# An antibody Fv against a helix, loop and strand of a UPF0102 protein

The target was UPF0102 protein HMPREF0043_01988 from Actinomycetaceae, or possibly one domain of it: MSFTVPALSVDAGARELGEWGEEVAARLLTAHGYAVLARNWRCRHGELDIVASAPAASTVVGVEVKTRRKGGRVGAIEAVSPEKAARLRRLLAAWADEHDARCDRLRVDLLAITVDDAGECLVEHVEGLS

The starting Fv, numbered sequentially along each chain, was: VH: QVQLTESGPGLVAPSQSLSITCTVSGFSLSERSVHWVRQPPGKGLEWLVVIWTEGGSTYNSALKSRLSISKDNSKSQVFLKMNSLQTDDTAMYYCARSRLLQYWGQGTTLTVSS VL: DIELTQSPATLSVTPGDSVSLSCRASQSVFGLLHWYQQKSHESPRLLIKYESELESGIPSRFSGSGSGTDFTLSINSVETEDFGMYFCQQDYDLPYTFGGGTKLEIK

Co-folded model of the target and the binder:
């Protein structure tokens, strides 16, 4: 499996960093056999970063993407709170209802991306937050 | 105008099979899923099965061994079959469109009696 | 299966009264709780989706609220056309399940 990491400006602020991280996440998921169904989906209950179908077993996954620079104040990847995971699960179900999506399972995942000054990134994929 | 219309045999003897049809209009079966829900007289609603747009199905596990569902997209029809009927299968049978169950047919009554 | 328990079973009221109907889930459904009305000799009709969102065409006297496992349908100033059965339904987990219903009847 391979994919091309998009370029990131050394001067990128928080918004650009987040957009870059989402693109990395989408490319990574695609390289691992996921099909990206939606990005930045919004409804009255909030927003989802990525909706994708997993390569196995009719599973639709809502993916939260968190991106940070290496050497920031946070030493460890911050876990998604139980309250946030529940909200993400509700949003994913709303997406599935509006799109009449076939799925046997809904799942909420985290993709945590850490990028260093040289542009190297570490991606951690935590499946099943709820 | 989205419409769903159920049709079935009305009265069936125990141990026989139910075959009911949901005829749809105002949308294509290639675009939206169809669900079956039943309601015994004076009681609540029980979800039975969904047929998805691509033709796959998901069954209520309590009834899975007795149910089958199929469709003909060109005829705009969904077919529900239930085997080994018993008197407690007596109910109004509804078809409904989409995961959120937004549009319902008028229902068709099935009575299982000797 | 997720069990939905509705109460009261019957609620007798006079037109103009305001009422609340209760639905309790056996586990969290994460706001995936919907309300249906069923009038005599009719099929169910979706009123409220995602615990509090009115379906298009539903009068604003209907409202929904909830938290965790406890959900409420409220009708502000009941009208004569509101009498009938009310069911809650969850689509958080398969199989979809419905509550046993609350009958709203004229006093």
């Amino acid at each position: 499996m391979s994919f091309t990491v998009p370029a990131l400006s050394v001067d990128a602020g928080a918004r650009e960093l987040g957009e870059w991280g989402e693109e990395v996440a989408a490319r990574l998921l695609t390289a691992h056999g996921y099909a990206v169904l939606a990005r930045n989906w919004r409804c009255r209950h909030g927003e989802l970063d990525i909706v994708a179908s997993a390569p196995a077993a009719s599973t639709v996954v809502g993916v939260e993407v968190k991106t940070r620079r290496k050497g920031g104040r946070v030493g460890a990847i911050e876990a998604v709170s139980p309250e946030k995971a529940a909200r993400l699960r509700r949003l994913l179900a709303a997406w599935a209802d509006e799109h009449d999506a076939r799925c046997d399972r809904l799942r909420v995942d985290l993709l945590a991306i850490t990028v260093d000054d040289a542009g190297e990134c570490l991606v951690e994929h935590v499946e099943g937050l709820s | 105008q989205v419409q769903l219309t159920e049709s079935g045999p009305g009265l069936v003897a125990p141990s026989q099979s139910l075959s009911i049809t949901c005829t749809v209009s105002g949308f294509s079966l290639s675009e939206r899923s169809v669900h079956w829900v039943r309601q015994p007289p004076g009681k609540g609603l029980e979800w039975l099965v969904v047929i998805w747009t691509e033709g796959g199905s998901t069954y209520n596990s309590a009834l899975k061994s007795r149910l089958s569902i199929s469709k003909d997209n060109s005829k705009s029809q969904v077919f529900l079959k239930m085997n080994s009927l018993q008197t407690d299968d007596t109910a109004m049978y509804y078809c409904a469109r989409s995961r959120l169950l937004q549009y319902w047919g008028q229902g068709t009554t099935l009575t299982v009696s000797s | 299966d997720i069990e939905l328990t509705q109460s009261p079973a019957t609620l007798s009221v006079t037109p103009g009264d305001s009422v609340s109907l209760s639905c309790r889930a056996s586990q969290s459904v994460f706001g995936l709780l919907h309300w249906y009305q069923q009038k005599s000799h009719e099929s169910p009709r979706l009123l409220i989706k995602y615990e509090s969102e009115l379906e298009s065409g539903i009068p604003s006297r209907f409202s929904g609220s909830g938290s965790g496992t406890d959900f409420t349908l409220s009708i502000n100033s009941v009208e004569t056309e509101d009498f009938g059965m009310y069911f809650c339904q969850q689509d958080y987990d398969l199989p979809y399940t419905f509550g046993g219903g609350t009958k709203l009847e004229i006093k």

The target site ran from a helical stretch (Arg89 to His99) through a loop (Asp100 to Asp104) into a strand (Arg105 and Leu106), with Arg44 and Ser130 nearby. Every structure and outcome here was computed, with binding estimated from predicted interfaces rather than measured.

Below, Fv residues are marked VH or VL, and unmarked numbered residues belong to the target. The starting design served as the first lead.

## VH at the Asp100 loop

The first variant changed VH Trp52 to Asp and VH Ser98 to Asn. The tryptophan had packed against Ala101 and Arg102, while the serine grazed Asp100. The pair scored far below the starting design. No reliable pose emerged, so neither replacement could be blamed individually.

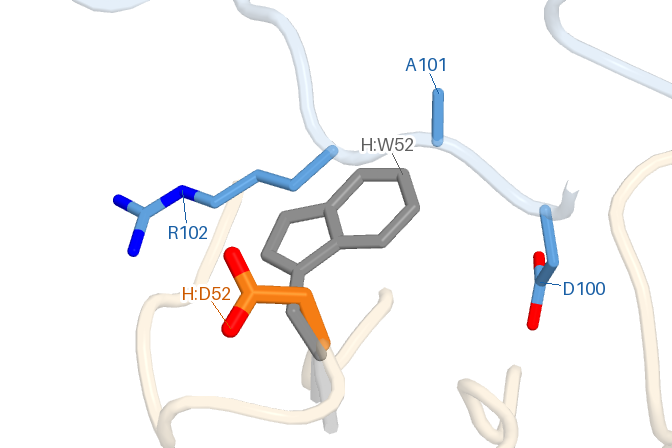
VH Trp52 to Asp near Asp100, Ala101 and Arg102, with the variant laid onto the earlier pose (old side chain gray, new orange, target residues blue). Throughout, dashed lines are the polar contacts of just the one model drawn; the discussion ignores those that don't recur across predictions.

Changing VH Arg32 to Leu replaced a side chain that lay against Asp100. This scored below the current lead. Leucine still touched Asp100, but probably suited the acidic surroundings less well than a positive charge did.

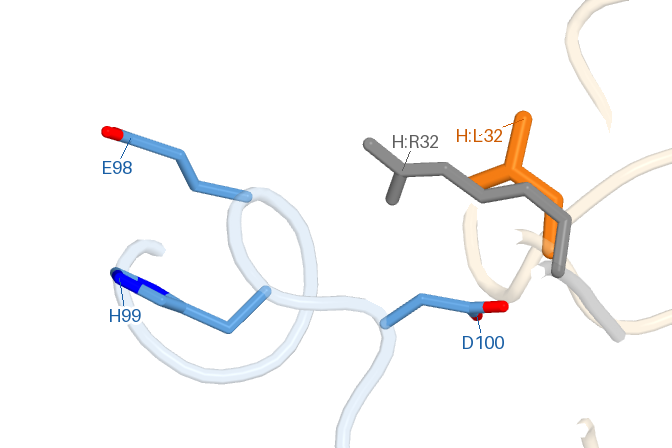
VH Arg32 to Leu beside Glu98, His99 and Asp100.

## CDR-H2 and VL around the strand

The next variant combined VH Ser57 to Thr with VL Asp93 to Arg. The serine had only brushed Arg102, and the aspartate had no consistent partner. Scoring above the current lead, it took over, and both replacements were carried forward. The VH Thr57 backbone hydrogen-bonded to Arg102, and VL Arg93 packed against Arg105. Either contact might have helped, as might removing a negative charge near Asp104.

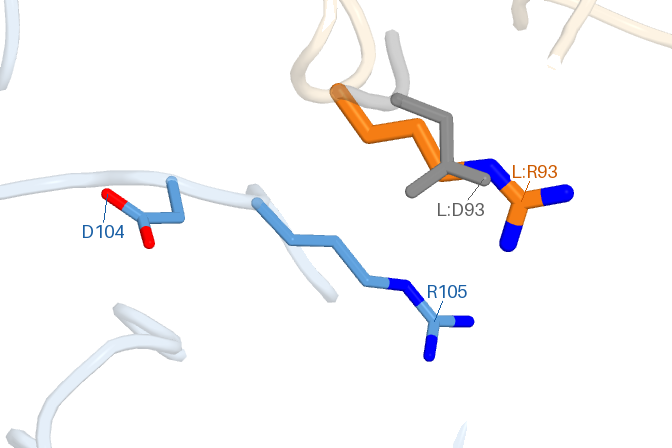
VL Asp93 to Arg near Asp104 and Arg105, with the old binder laid onto the new pose.

VH Thr53 to Asn came together with VL Leu94 to Pro. The threonine had skimmed Asp100, whereas the leucine packed on Asp104 and shared a backbone-to-backbone hydrogen bond with it. The result fell below the current lead. VH Asn53 found no stable contact, and VL Pro94 kept the packing but lost the bond. Proline lacks an amide hydrogen, a plausible cause, though the edits were not separated.

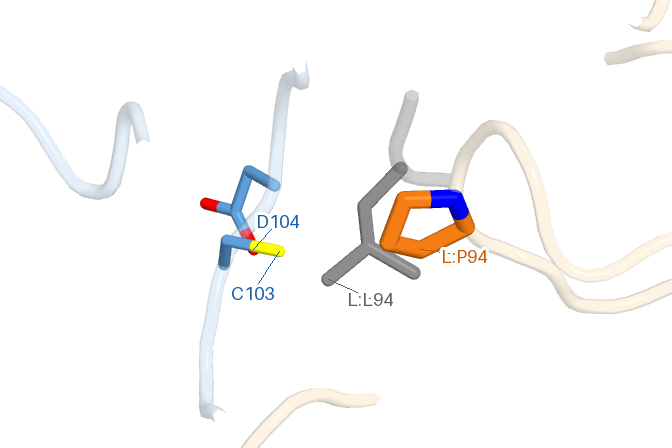
VL Leu94 to Pro beside Cys103 and Asp104.

VL Tyr92 to Asp removed a ring that hydrogen-bonded to Arg105 in the current lead. This variant scored above that design and became the new lead. The aspartate formed a salt bridge with Arg89, and its backbone paired with that of Leu106. A short acidic side chain probably suited this basic patch and let the loop settle against the strand.

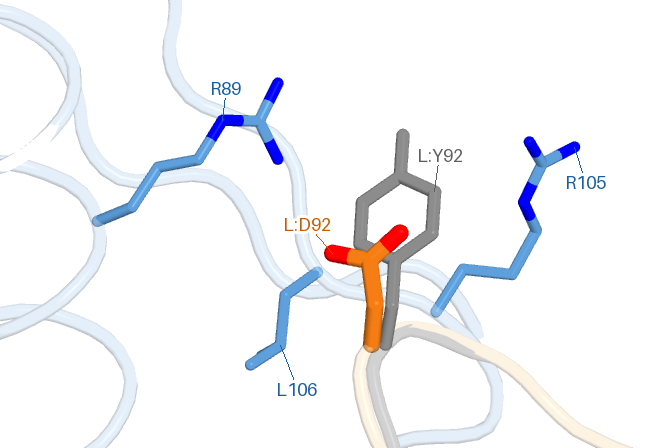
VL Tyr92 to Asp among Arg89, Arg105 and Leu106.

VL Phe30, which rested on Arg89 and Ser130, was tested as VL Phe30 to His. It scored about level with the current lead, which was retained. Histidine kept only the Arg89 contact, and the salt bridge from VL Asp92 disappeared, suggesting that this bridge was not the sole benefit of the aspartate.

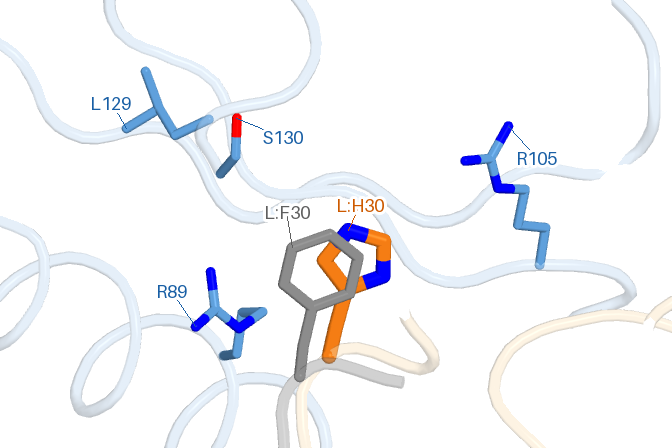
VL Phe30 to His near Arg89, Arg105, Leu129 and Ser130.

## CDR-H3 and CDR-H2 from Asp97 to Arg102

Another variant paired VH Arg99 to Ala with VL Tyr96 to Phe. The arginine had packed on Ala96, formed a salt bridge with Asp97 and hydrogen-bonded through its backbone to Asp100; the tyrosine only grazed Cys103. Together they scored far below the current lead. VH Ala99 merely packed on Asp97, VL Phe96 brushed Arg102, and VH Ser33 lost a hydrogen bond to Asp100. The missing salt bridge was the likelier cause, although this pair could not establish that.

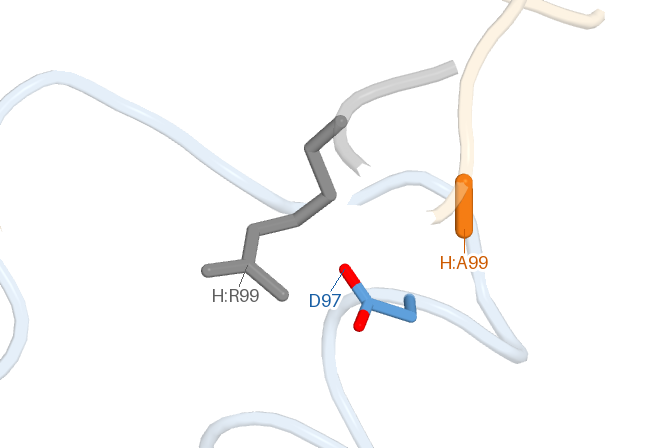
VH Arg99 to Ala at Asp97, with the old binder laid onto the new pose.

VH Thr53 to Ala trimmed a side chain in marginal contact with Asp100. The variant scored neither clearly above nor below the current lead and was set aside. Alanine made no lasting contact, so the threonine apparently contributed little.

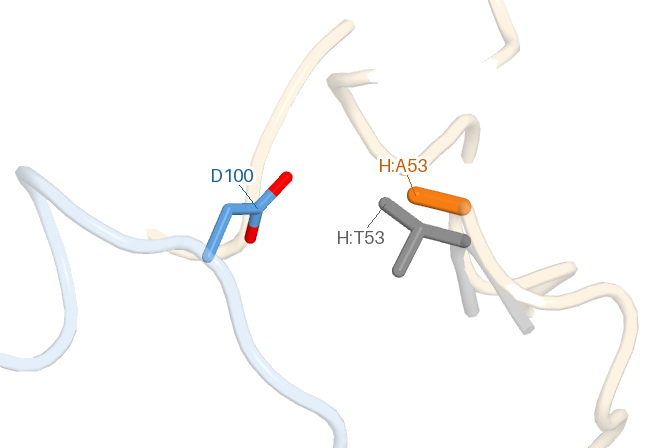
VH Thr53 to Ala near Asp100.

VH Glu54 to Trp put a large ring where the glutamate now only skirted Arg102. The score dropped far below that of the current lead. Tryptophan did pack on Arg102, but VH Thr57 and VH Thr58 lost their hydrogen bonds to it, and VH Trp52 left Cys103. The added bulk probably disturbed the loop's fit around Arg102, and a complementary charge was gone too.

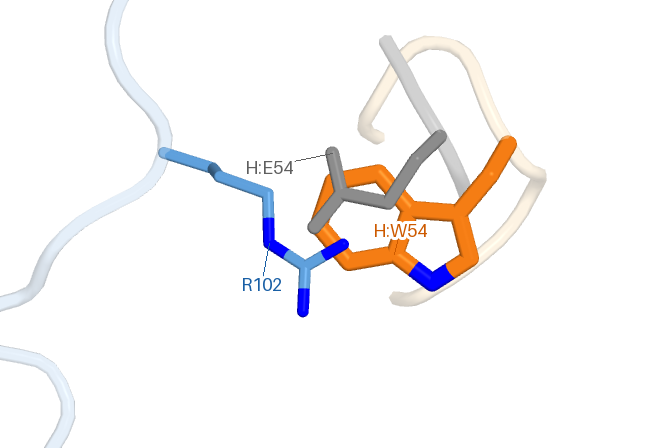
VH Glu54 to Trp at Arg102.

## VL beside Arg89 and Arg105

VL Phe30 to Tyr added a hydroxyl to the ring lying on Arg89 and Ser130. This scored on a par with the current lead and was not adopted. Both contacts survived, and losing the salt bridge between VL Glu53 and Arg44 carried no evident cost. The position seemed tolerant of different aromatic rings.

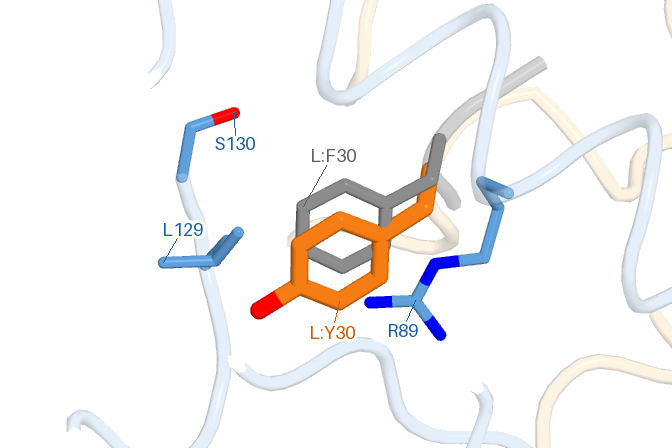
VL Phe30 to Tyr near Arg89, Leu129 and Ser130.

VL Arg93 to Ser shortened a side chain that packed on Arg105 despite their like charges. The variant came in below the current lead. Serine still touched Arg105, and the Arg44 bridge was again lost. The contacts did not clearly explain the drop, though arginine may have offered more packing surface or a favorable charge near Asp104.

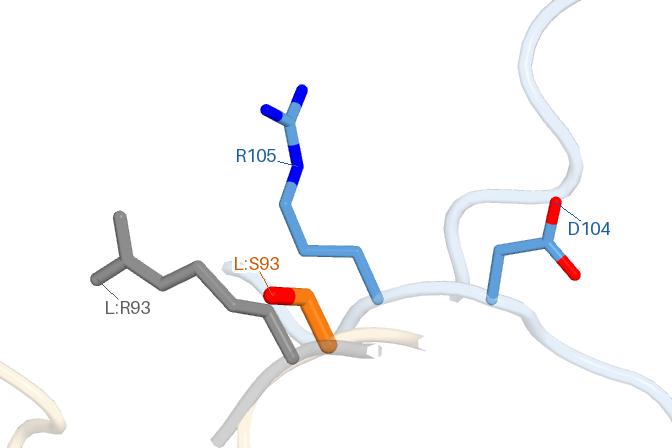
VL Arg93 to Ser beside Asp104 and Arg105.

## Along the helix and into the loop

VH Arg32 to Pro removed a side chain that, in the current lead, packed on Asp100 and hydrogen-bonded to the backbone of Asp97 and Glu98. It scored far below that lead. Proline hardly reached Asp100, and hydrogen bonds from VH Ser98 to Asp100 and from VL Asp92 to Leu106 vanished. Like leucine, proline could not donate to carbonyls at the helix end, and its rigidity may also have distorted CDR-H1.

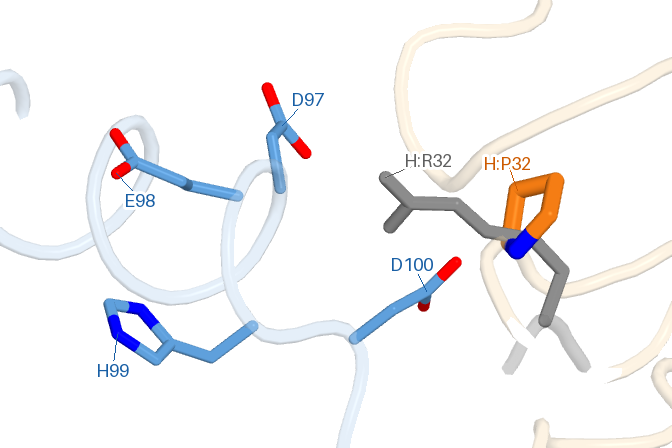
VH Arg32 to Pro near Asp97, Glu98, His99 and Asp100.

VL Tyr50 to Phe deleted just the hydroxyl from a residue that packed on Arg90 and Ala93 and hydrogen-bonded to Asp97. The outcome was a score far below the current lead. Phenylalanine retained only Ala93, and several VH contacts were lost as well. The hydroxyl's bond to Asp97 probably helped position the whole Fv.

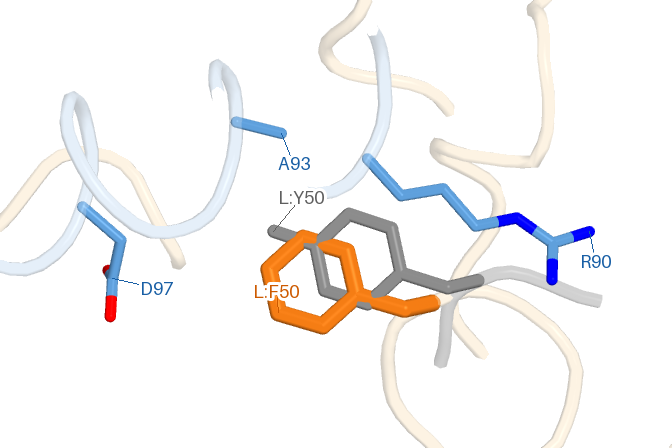
VL Tyr50 to Phe against Arg90, Ala93 and Asp97.

VH Arg99 to Ser replaced, this time alone, the residue engaging Ala96, Asp97 and Asp100. It scored far below the current lead. Serine hydrogen-bonded to Asp97, but the other contacts went, along with CDR-H2 hydrogen bonds to Arg102. A small neutral donor apparently could not match arginine's reach and charge, consistent with the alanine variant.

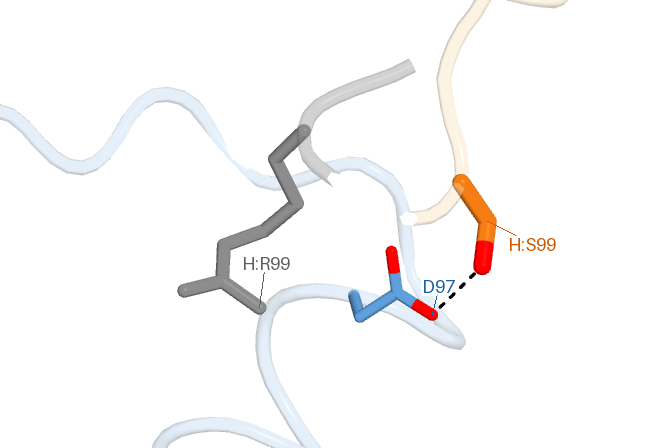
VH Arg99 to Ser at Asp97, with the old binder laid onto the new pose.

VH Trp52 to Asp was also tried with VH Thr57 to Arg. The tryptophan had covered Ala101, Arg102 and Cys103, and the threonine backbone bonded to Arg102. This combination scored below the current lead. VH Arg57 preserved that bond, and VH Asp52 formed a salt bridge with Arg102 but touched neither of its neighbors. Both variants carrying this aspartate fared poorly, suggesting that broad packing mattered more than a charge pair, though neither isolated it.

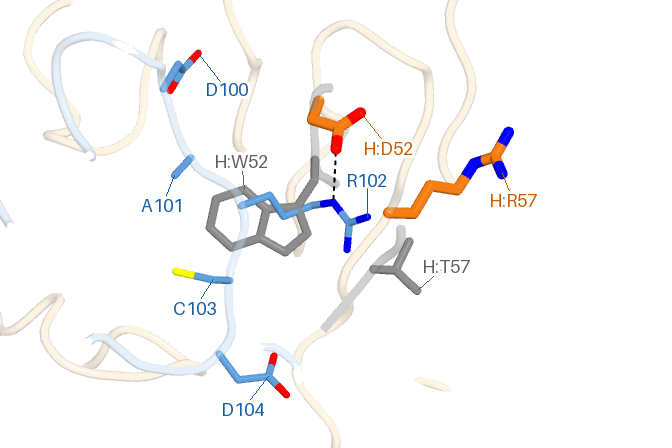
VH Trp52 to Asp and VH Thr57 to Arg along Asp100, Ala101, Arg102, Cys103 and Asp104.

## What the target wanted

The best design carried VH Ser57 to Thr, VL Asp93 to Arg and VL Tyr92 to Asp. It scored far above the start, with a confidently predicted interface.

Its sequence was: VH: QVQLTESGPGLVAPSQSLSITCTVSGFSLSERSVHWVRQPPGKGLEWLVVIWTEGGTTYNSALKSRLSISKDNSKSQVFLKMNSLQTDDTAMYYCARSRLLQYWGQGTTLTVSS VL: DIELTQSPATLSVTPGDSVSLSCRASQSVFGLLHWYQQKSHESPRLLIKYESELESGIPSRFSGSGSGTDFTLSINSVETEDFGMYFCQQDDRLPYTFGGGTKLEIK

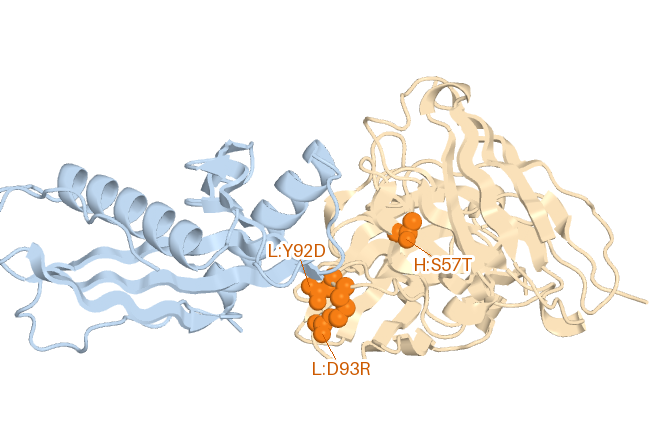
The final complex, with the target pale blue, the binder pale orange and side chains differing from the start shown as orange spheres.

At the acidic helix end, the predictions favored arginines at VH 32 and VH 99 and a tyrosine hydroxyl at VL 50, all engaging Asp97, with VH Ser33 and VH Ser98 bonding to Asp100. Along the loop, they favored keeping the broad ring of VH Trp52 and the hydrogen bonds from VH Thr57 and VH Thr58 to Arg102. By the strand, they preferred aspartate at VL 92, arginine at VL 93 and, less certainly, a residue at VL 94 able to pair its backbone with Asp104.

VL 30 accepted each aromatic ring tried, and VH 53 tolerated alanine. The predictions argued against tryptophan's bulk at VH 54, against proline where hydrogen bonds were needed, and above all against stripping charge or hydrogen-bond donors from the partners of Asp97.